# An antibody Fv against an LpdD-like protein

A lysine on a loop, beside a largely helical surface, is the landmark of this site. It belongs to the target, an LpdD-like chaperone-like domain-containing protein from Eubacteriales. Every structure and binding outcome here comes from prediction, and none has been measured.

Target: MINHTELTAGKGRFKVTLFLQETGGHGLCCFLTGGERPHVGGTVLASLSERVNDGGMTCNLWNIPLPGHKDSYLAEKLAKTLCLATNQPVAITAGLHVDNASEEDIQLLVSNGCDTVAQYLQLIGKEG

Starting Fv: VH: QVQLVESGAEVKKPGSSVKVSCKASGGIFNNYAYSWVRQAPGRGLEWMGRFILVFDEINYAQNFPGRVTITADKSTSTVYMELRSLTSDDTAVYYCARLISKYTMGVWGQGTMVTVSS VL: AIRMTQSPSTLSASVGDRVTITCRASQTSYNYVAWYQQKPGKAPKLLIYDDDKLQSGVPSRFSGSGSGTEFTLTISSLQPDDFATYYCQQFDGLLPLTFGQGTRLEIK

Co-folded model of the target and the binder:
């Protein structure tokens, strides 16, 4: 079964939306958008890997930022989180923007983006 | 069915510490965030801190500078709150709560009465 | 930090009354408000989340509204089970989570 999910967090110009397409256990394809202008700021692919020093699980990350955009750092965090939590490769394209953002504004957008991923993990965990 | 079961009531002396546990059932433990909230007798609710497990993020209220530690044990699905340097002003019921978002407390434990007296 | 001020502190009402409890934030918030009910000796219970969404299992006589700095909890027709203390709660940007001081709803 192939599902798509749309999850939101925050209000007004700090609203963040996660668009997530499932592939039946073979990966998640996501677009994370928020703030005042939708755009593509960067793309991250996360895949499972085994940690060399202790054999634990981690992710390899491929980070492709557009020049002058920092959205791929949040995408990195969220792709890794989803990858480890769902045991699937994850691709996230992110575009978050608020005009004249203060440091607190940026932190609020980041927090809202994290909340959309937390909502997804809670949603899929209810059945298990 | 989500349930949060807290450890039993405690009587403590001033200057000591207390560690309250909160065992969660229902859902995948690591996918949630948990808060600690206390209530002194006859008083309102006071937020103490929050642990967002999936991001390994812990935040503390400023009212308890250096006195609160929140931890979790994923193998037992248990969140802990330790409050140090107790005074009589710390006599309260201590609640754990599971968040449905980073700020909304959807499910609450029954509360743990902590009494601080000499 | 955002401070939440509830009014009234105490409200006396009769069964069947429409009651409104107000929670005012010290500044505009871009975060949601929640409302909780607490009966003596019991843990709080979530009533309303995300400003105006009713938690599962909560009677439809409860509703939430508001935006900006002013938020309200309304009980359209008060029932005997509704006599309790009510708290609003907000996340004031990053932290801390902030509760109003509470409104005690008493039988008249």
């Amino acid at each position: 079964m192939i599902n798509h999910t749309e999850l939101t967090a925050g209000k007004g110009r700090f609203k963040v939306t996660l668009f997530l397409q499932e592939t039946g256990g073979h990966g998640l394809c996501c677009f994370l958008t928020g703030g005042e202008r939708p755009h593509v700021g960067g793309t991250v692919l996360a895949s499972l890997s085994e940690r060399v020093n202790d054999g634990g699980m981690t992710c390899n990350l491929w980070n492709i930022p557009l020049p002058g955009h920092k959205d791929s750092y949040l995408a990195e965090k969220l792709a890794k989180t989803l990858c480890l939590a769902t045991n699937q490769p994850v691709a996230i394209t992110a575009g978050l923007h608020v005009d004249n953002a203060s440091e607190e504004d940026i932190q609020l957008l980041v927090s809202n983006g994290c909340d959309t991923v937390a909502q997804y993990l809670q949603l899929i965990g209810k059945e298990g | 069915q989500v349930q949060l079961v807290e450890s039993g009531a405690e009587v403590k002396k001033p200057g000591s510490s207390v560690k309250v546990s909160c065992k969660a059932s229902g859902g995948i433990f690591n996918n949630y965030a948990y808060s600690w909230v206390r209530q002194a007798p006859g008083r309102g609710l006071e937020w103490m801190g929050r642990f967002i497990l999936v991001f390994d993020e812990i935040n503390y209220a400023q009212n308890f500078p250096g006195r609160v530690t929140i931890t979790a044990d994923k193998s037992t699905s248990t969140v802990y709150m330790e409050l140090r340097s107790l005074t009589s002003d710390d006599t309260a019921v201590y609640y754990c709560a599971r968040l449905i978002s980073k700020y909304t407390m959807g499910v609450w434990g029954q509360g743990t009465m902590v009494t601080v007296s000499s | 930090a955002i401070r939440m001020t509830q009014s009234p502190s105490t409200l006396s009402a009769s069964v069947g009354d429409r009651v409104t409890i107000t929670c005012r934030a010290s500044q505009t918030s871009y975060n949601y408000v929640a409302w909780y009910q607490q009966k003596p000796g019991k843990a709080p219970k979530l009533l309303i989340y995300d400003d105006d969404k009713l938690q599962s299992g909560v009677p439809s006589r409860f509703s939430g509204s508001g935006s900006g700095t002013e938020f309200t909890l309304t009980i359209s027709s008060l029932q005997p089970d509704d006599f309790a203390t009510y708290y609003c709660q907000q996340f004031d940007g990053l932290l801390p989570l902030t509760f109003g001081q509470g409104t005690r709803l008493e039988i008249k």

Numbering runs sequentially along each chain, without an antibody numbering scheme. Each variant is made from the current lead, initially the starting Fv, and compared with it.

## The rim of the interface

The first variant combines heavy-chain I28T+V54I+Y103N with light-chain D51S. Heavy-chain I28 rests on target G125, V54 grazes target T81 and L121, and Y103 grazes target N112. Light-chain D51 forms a salt bridge with the landmark, target K11. The combination seems to hurt predicted binding badly, and no reliable docking emerges. Serine cannot keep the salt bridge, but any of the mutations could be responsible.

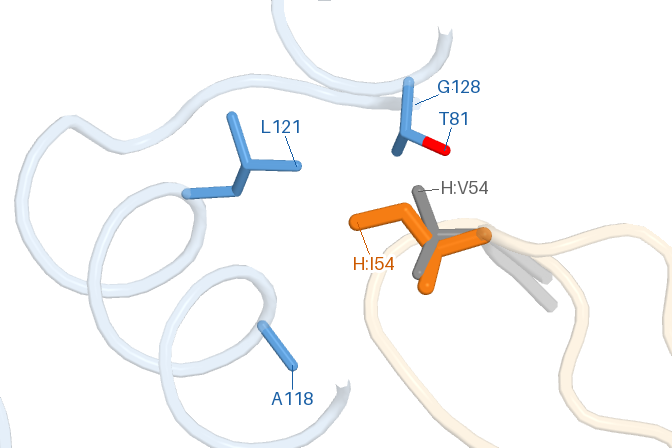
Heavy-chain V54I near target T81, A118 and L121, with the old side chain gray, the new one orange and target residues blue. Here and below, any dashes link polar atoms that lie close in one sampled model; the description keeps to bonds found in a majority of the models.

Next comes heavy-chain I28Y+N31S with light-chain N31E+L94I. Beside I28, heavy-chain N31 lies against target L121 and hydrogen-bonds to its backbone. Light-chain N31 bonds through its backbone to target K11, and L94 touches target Q107. With these mutations, predicted binding gets worse. Heavy-chain Y28 adds a hydrogen bond to target G125 and light-chain I94 reaches target E104, but heavy-chain S31 loses target L121 and light-chain E31 loses the K11 bond. The losses may outweigh the gains.

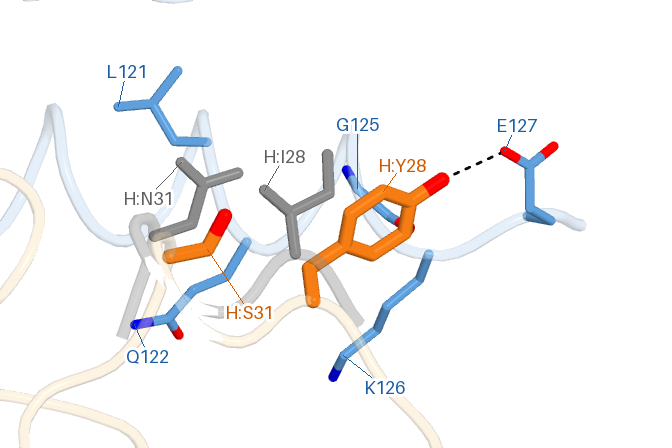
Heavy-chain N31S+I28Y near target L121, Q122 and G125.

## The CDR3 loops and their neighbors

Heavy-chain S101G removes a side chain that only brushes target D115. Predicted binding goes up, and this variant becomes the current lead. The glycine backbone hydrogen-bonds to target Q122, while heavy-chain K102 gains hydrogen bonds to target S111 and contact with C114. Glycine's small size and flexibility probably let the loop settle against the helix.

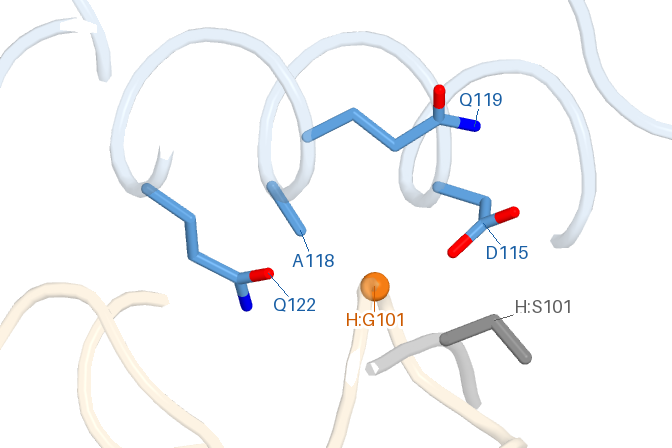
Heavy-chain S101G near target D115, A118, Q119 and Q122.

Heavy-chain K102E reverses the charge of that lysine, which bonds to target S111 and lies along C114 and D115. Once it is made, the modelled interaction is undermined. Glutamate keeps the packing but loses the S111 bonds and puts a negative charge beside target D115, a likely cost in these surroundings.

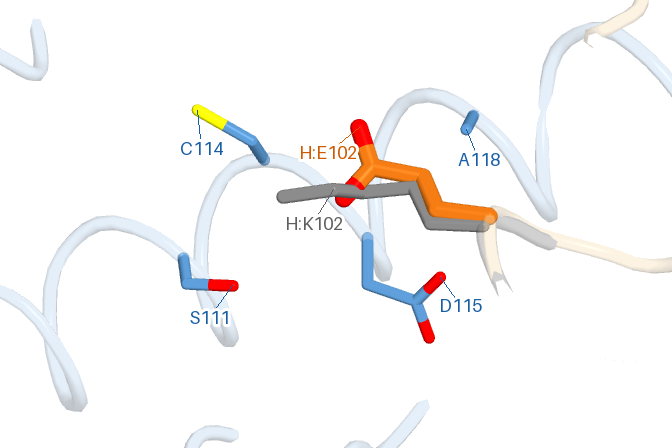
Heavy-chain K102E near target S111, C114 and D115.

Heavy-chain Y32H+I100V+G101D is paired with light-chain Y32R. Heavy-chain Y32, I100 and G101 all meet target Q122, by packing, a light touch and a backbone bond respectively, while light-chain Y32 leans on target K11. Judged against the current lead, the predicted hold is far looser, with no dependable pose. Aspartate near target D115 and arginine near target K11 could each be repelled, though neither is tested alone.

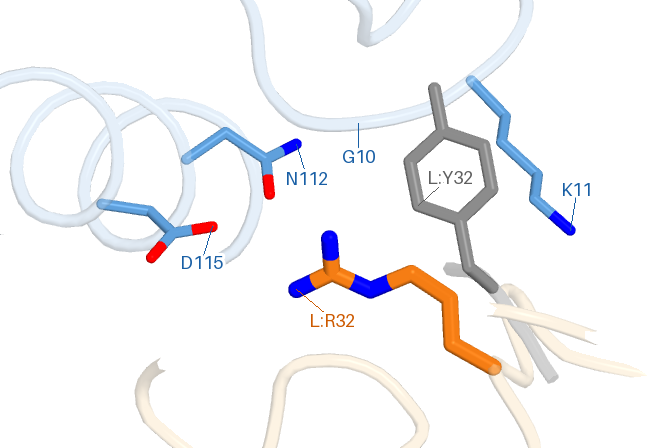
Light-chain Y32R near target G10, K11, N112 and D115.

Light-chain D92G removes an aspartate that skims target L108. The variant is predicted to bind about as well and is not kept. Glycine makes no steady contact, and light-chain Y30 loses a backbone bond to target K11. Neither seems important here.

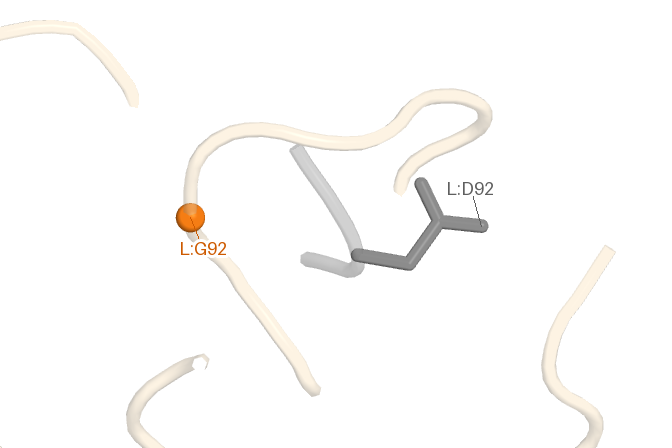
Light-chain D92G, with the earlier binder overlaid on the new pose and no target residue close enough to draw.

Heavy-chain A33P+K102E+Y103R now joins light-chain D92G. Heavy-chain A33 grazes target Q122, K102 and Y103 both bond to target S111 and touch D115, and light-chain D92 skims target L108. This set seems to help predicted binding, and all four mutations enter the current lead.

Heavy-chain R103 forms a salt bridge with target D115 and hydrogen-bonds to S111 and N112. Heavy-chain E102 adds contact with target A118, heavy-chain E57 pairs with target K77, and P33 and G92 remain marginal. Arginine plausibly supplies the charge and bonds that K102E removes, which would explain why a mutation unfavorable alone is tolerated here. No variant isolates its contribution, however.

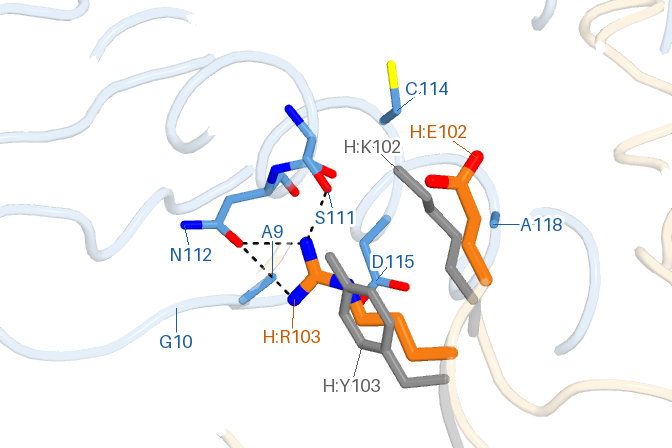
Heavy-chain K102E+Y103R near target S111, N112, C114, D115 and A118.

Heavy-chain G101N restores a side chain where the backbone bonds to target Q122. Here, predicted binding gets much worse. That bond disappears, asparagine only brushes target D115, and heavy-chain E102 loses target C114 and A118. As with the original serine, a side chain seems to keep the loop from seating well.

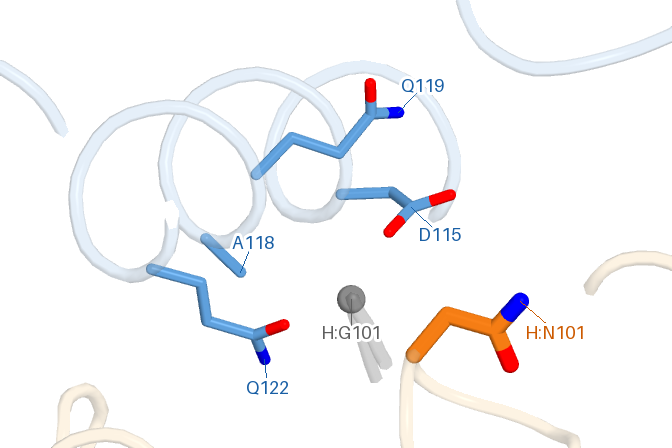
Heavy-chain G101N near target D115, A118, Q119 and Q122.

## The CDR1 loops and nearby contacts

Light-chain Y30R replaces a ring lying against target K11 and F14. Predicted binding goes down. Arginine keeps F14, reaches target L108 and forms salt bridges with target E104 and D105, yet loses K11. Exposed salt bridges compete with water and may not repay the lost aromatic packing.

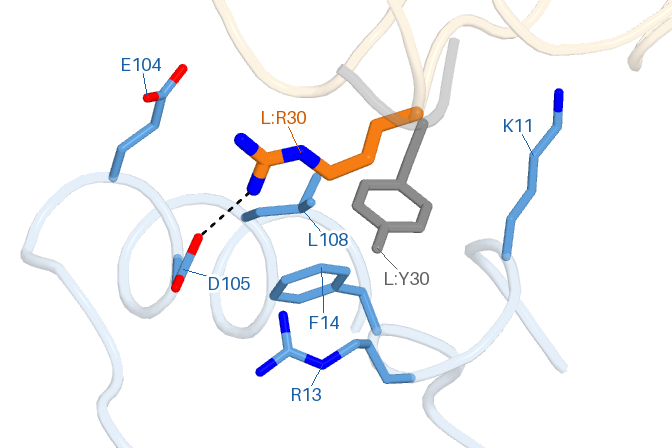
Light-chain Y30R near target K11, F14, E104, D105 and L108.

Heavy-chain Y32V shrinks the residue resting on target Q122. Once it is made, the modelled interaction is severely undermined, and the Fv cannot be placed with confidence. Short, branched valine probably cannot replace the ring's broad contact or its support of nearby loops.

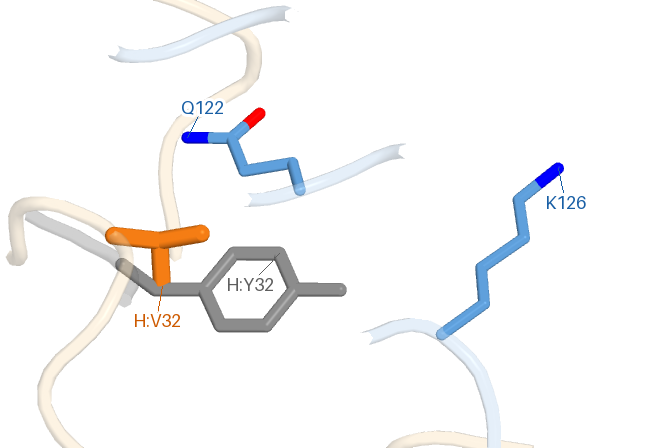
Heavy-chain Y32V near target Q122 and K126, with the variant overlaid on the earlier pose.

Heavy-chain P33A+G101P comes with light-chain G93S+L94Y. Heavy-chain P33 grazes target Q122 and G101 bonds to it. The light-chain G93 backbone bonds to target S111, and L94 touches target E104 and Q107. Against the current lead, the predicted hold is looser. Heavy-chain P101 keeps the Q122 bond and adds packing, and light-chain Y94 keeps leucine's partners. However, light-chain S93 loses the S111 bond and heavy-chain E102 lets go of target D115. Replacing either glycine may disturb its loop.

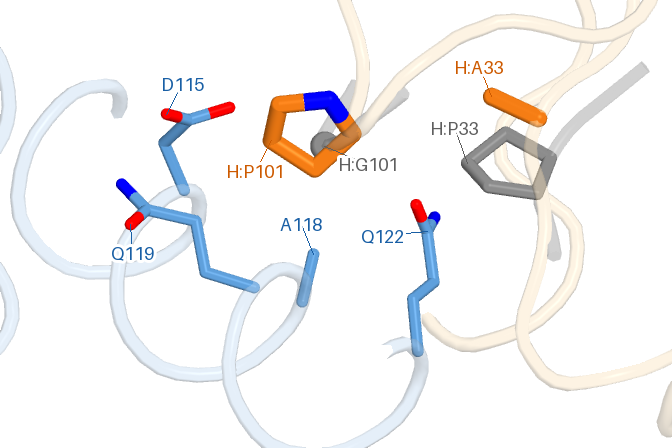
Heavy-chain G101P+P33A near target D115, A118, Q119 and Q122.

Light-chain N31R alters a residue whose backbone bonds to target K11. The variant is predicted to bind worse. Arginine finds no steady partner, light-chain Y30 loses K11, and light-chain Y32 loses its bond to target G10, although light-chain D52 gains a salt bridge with K11. Glutamate at this position also lost the backbone bond, so asparagine may matter more for loop shape than for lack of charge.

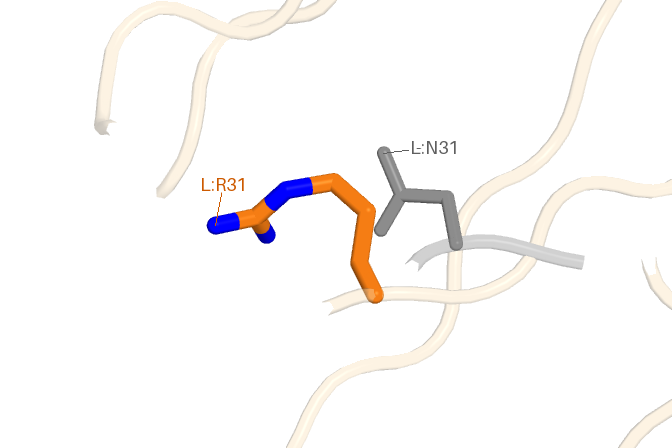
Light-chain N31R, with no target residue close enough to draw.

Light-chain Y30W enlarges the ring against target K11 and F14. It seems not to matter for predicted binding, and tyrosine stays. Tryptophan keeps both partners and adds target R13 and L108. Together with Y30R, this suggests that an aromatic face suits the spot, while extra area adds little.

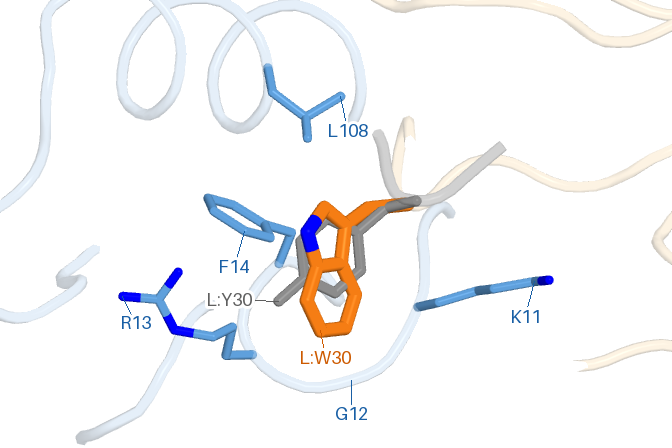
Light-chain Y30W near target K11, R13, F14 and L108.

## The helical patch and the lysine loop

Heavy-chain F55L+R103Y is combined with light-chain S29G+Y32F. Heavy-chain F55 nestles among target K77, L78, T81 and C114, and R103 engages target S111, N112 and D115. Light-chain S29 has no steady contact, while Y32 hydrogen-bonds to the target G10 backbone. For this combination, predicted binding gets much worse. Heavy-chain L55 loses target L78 and C114, Y103 retains only packing against target D115, and light-chain F32 lacks the hydroxyl for the G10 bond. These losses may well add up.

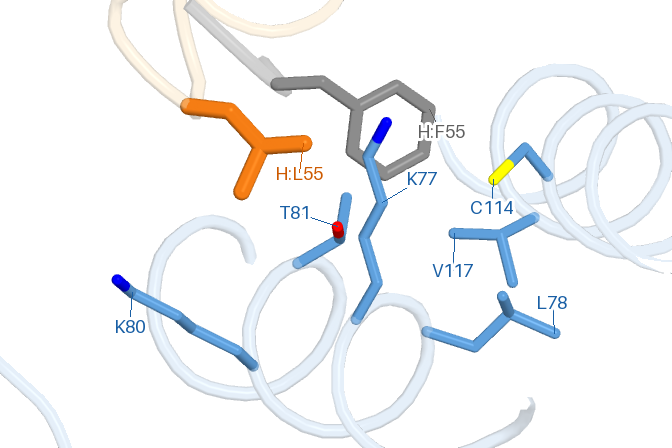
Heavy-chain F55L near target K77, L78, K80, T81 and C114.

Heavy-chain P33H accompanies light-chain Y30R+Y32N+L94F. The proline grazes target Q122, the tyrosines cover target G10, K11 and F14, and the leucine touches target E104 and Q107. Predicted binding goes down sharply. Heavy-chain H33 stays marginal and light-chain F94 keeps leucine's partners, but light-chain R30 again trades K11 for salt bridges and N32 hardly reaches the target loop. Stripping both rings from around K11 is a plausible cause.

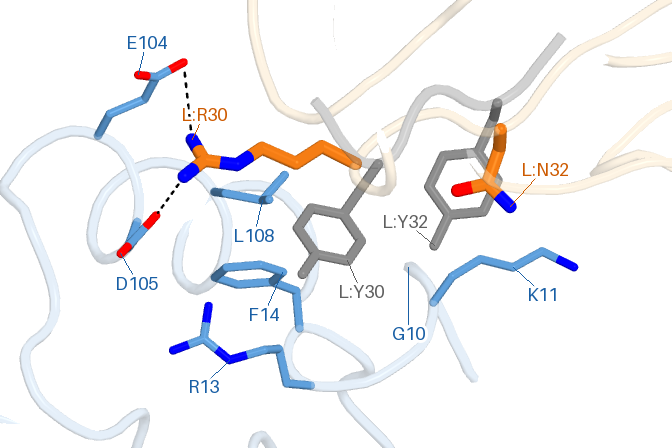
Light-chain Y30R+Y32N near target G10, K11, F14, E104 and D105.

Heavy-chain F55S removes the ring from among target K77, L78, T81 and C114. With serine there, the modelled interaction is undermined. It only grazes T81, and farther away heavy-chain E102 loses target D115 and light-chain Y32 loses its G10 bond. Since leucine also lost contacts here, the patch probably calls for a large hydrophobic group.

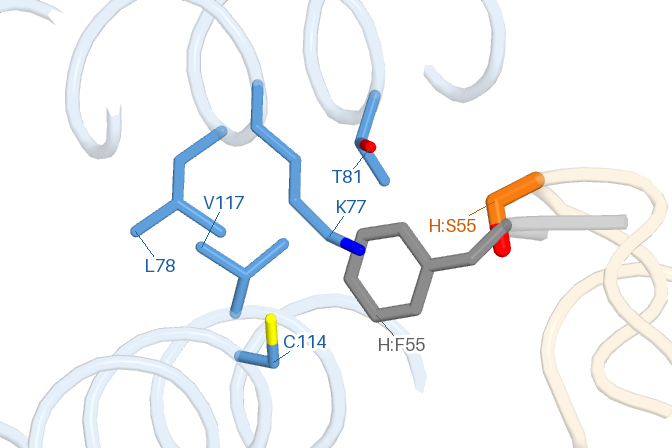
Heavy-chain F55S near target K77, L78, T81, C114 and V117.

## What the site asks for

The best design overall carries heavy-chain A33P+S101G+K102E+Y103R and light-chain D92G. It is predicted to bind far better than the start, with a confidently modelled interface.

Final Fv: VH: QVQLVESGAEVKKPGSSVKVSCKASGGIFNNYPYSWVRQAPGRGLEWMGRFILVFDEINYAQNFPGRVTITADKSTSTVYMELRSLTSDDTAVYYCARLIGERTMGVWGQGTMVTVSS VL: AIRMTQSPSTLSASVGDRVTITCRASQTSYNYVAWYQQKPGKAPKLLIYDDDKLQSGVPSRFSGSGSGTEFTLTISSLQPDDFATYYCQQFGGLLPLTFGQGTRLEIK

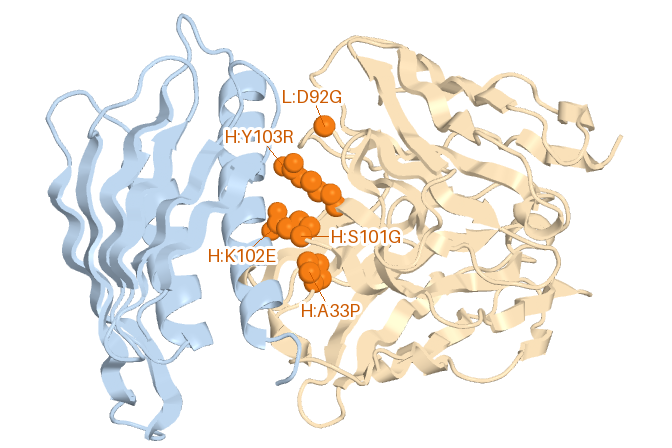
The final complex, with the target pale blue, the binder pale orange and side chains that differ from the start as orange spheres.

Along the target helix from S111 to Q122, the predictions favor glycine at heavy-chain 101 and tyrosine at heavy-chain 32, both meeting Q122. They also favor a positive, hydrogen-bonding side chain near target S111 and D115, supplied here by heavy-chain R103, though its support comes from combined mutations. The patch around target L78 and C114 suits phenylalanine at heavy-chain 55.

At target K11, they favor an aromatic ring at light-chain 30 and asparagine at light-chain 31. Light-chain Y32 and D51 also look worth keeping, although neither is mutated alone.

The predictions argue against polar side chains at heavy-chain 101, an acid beside target D115 without a compensating positive charge, arginine at light-chain 30 or 31, and trading the interface's aromatic rings for small side chains.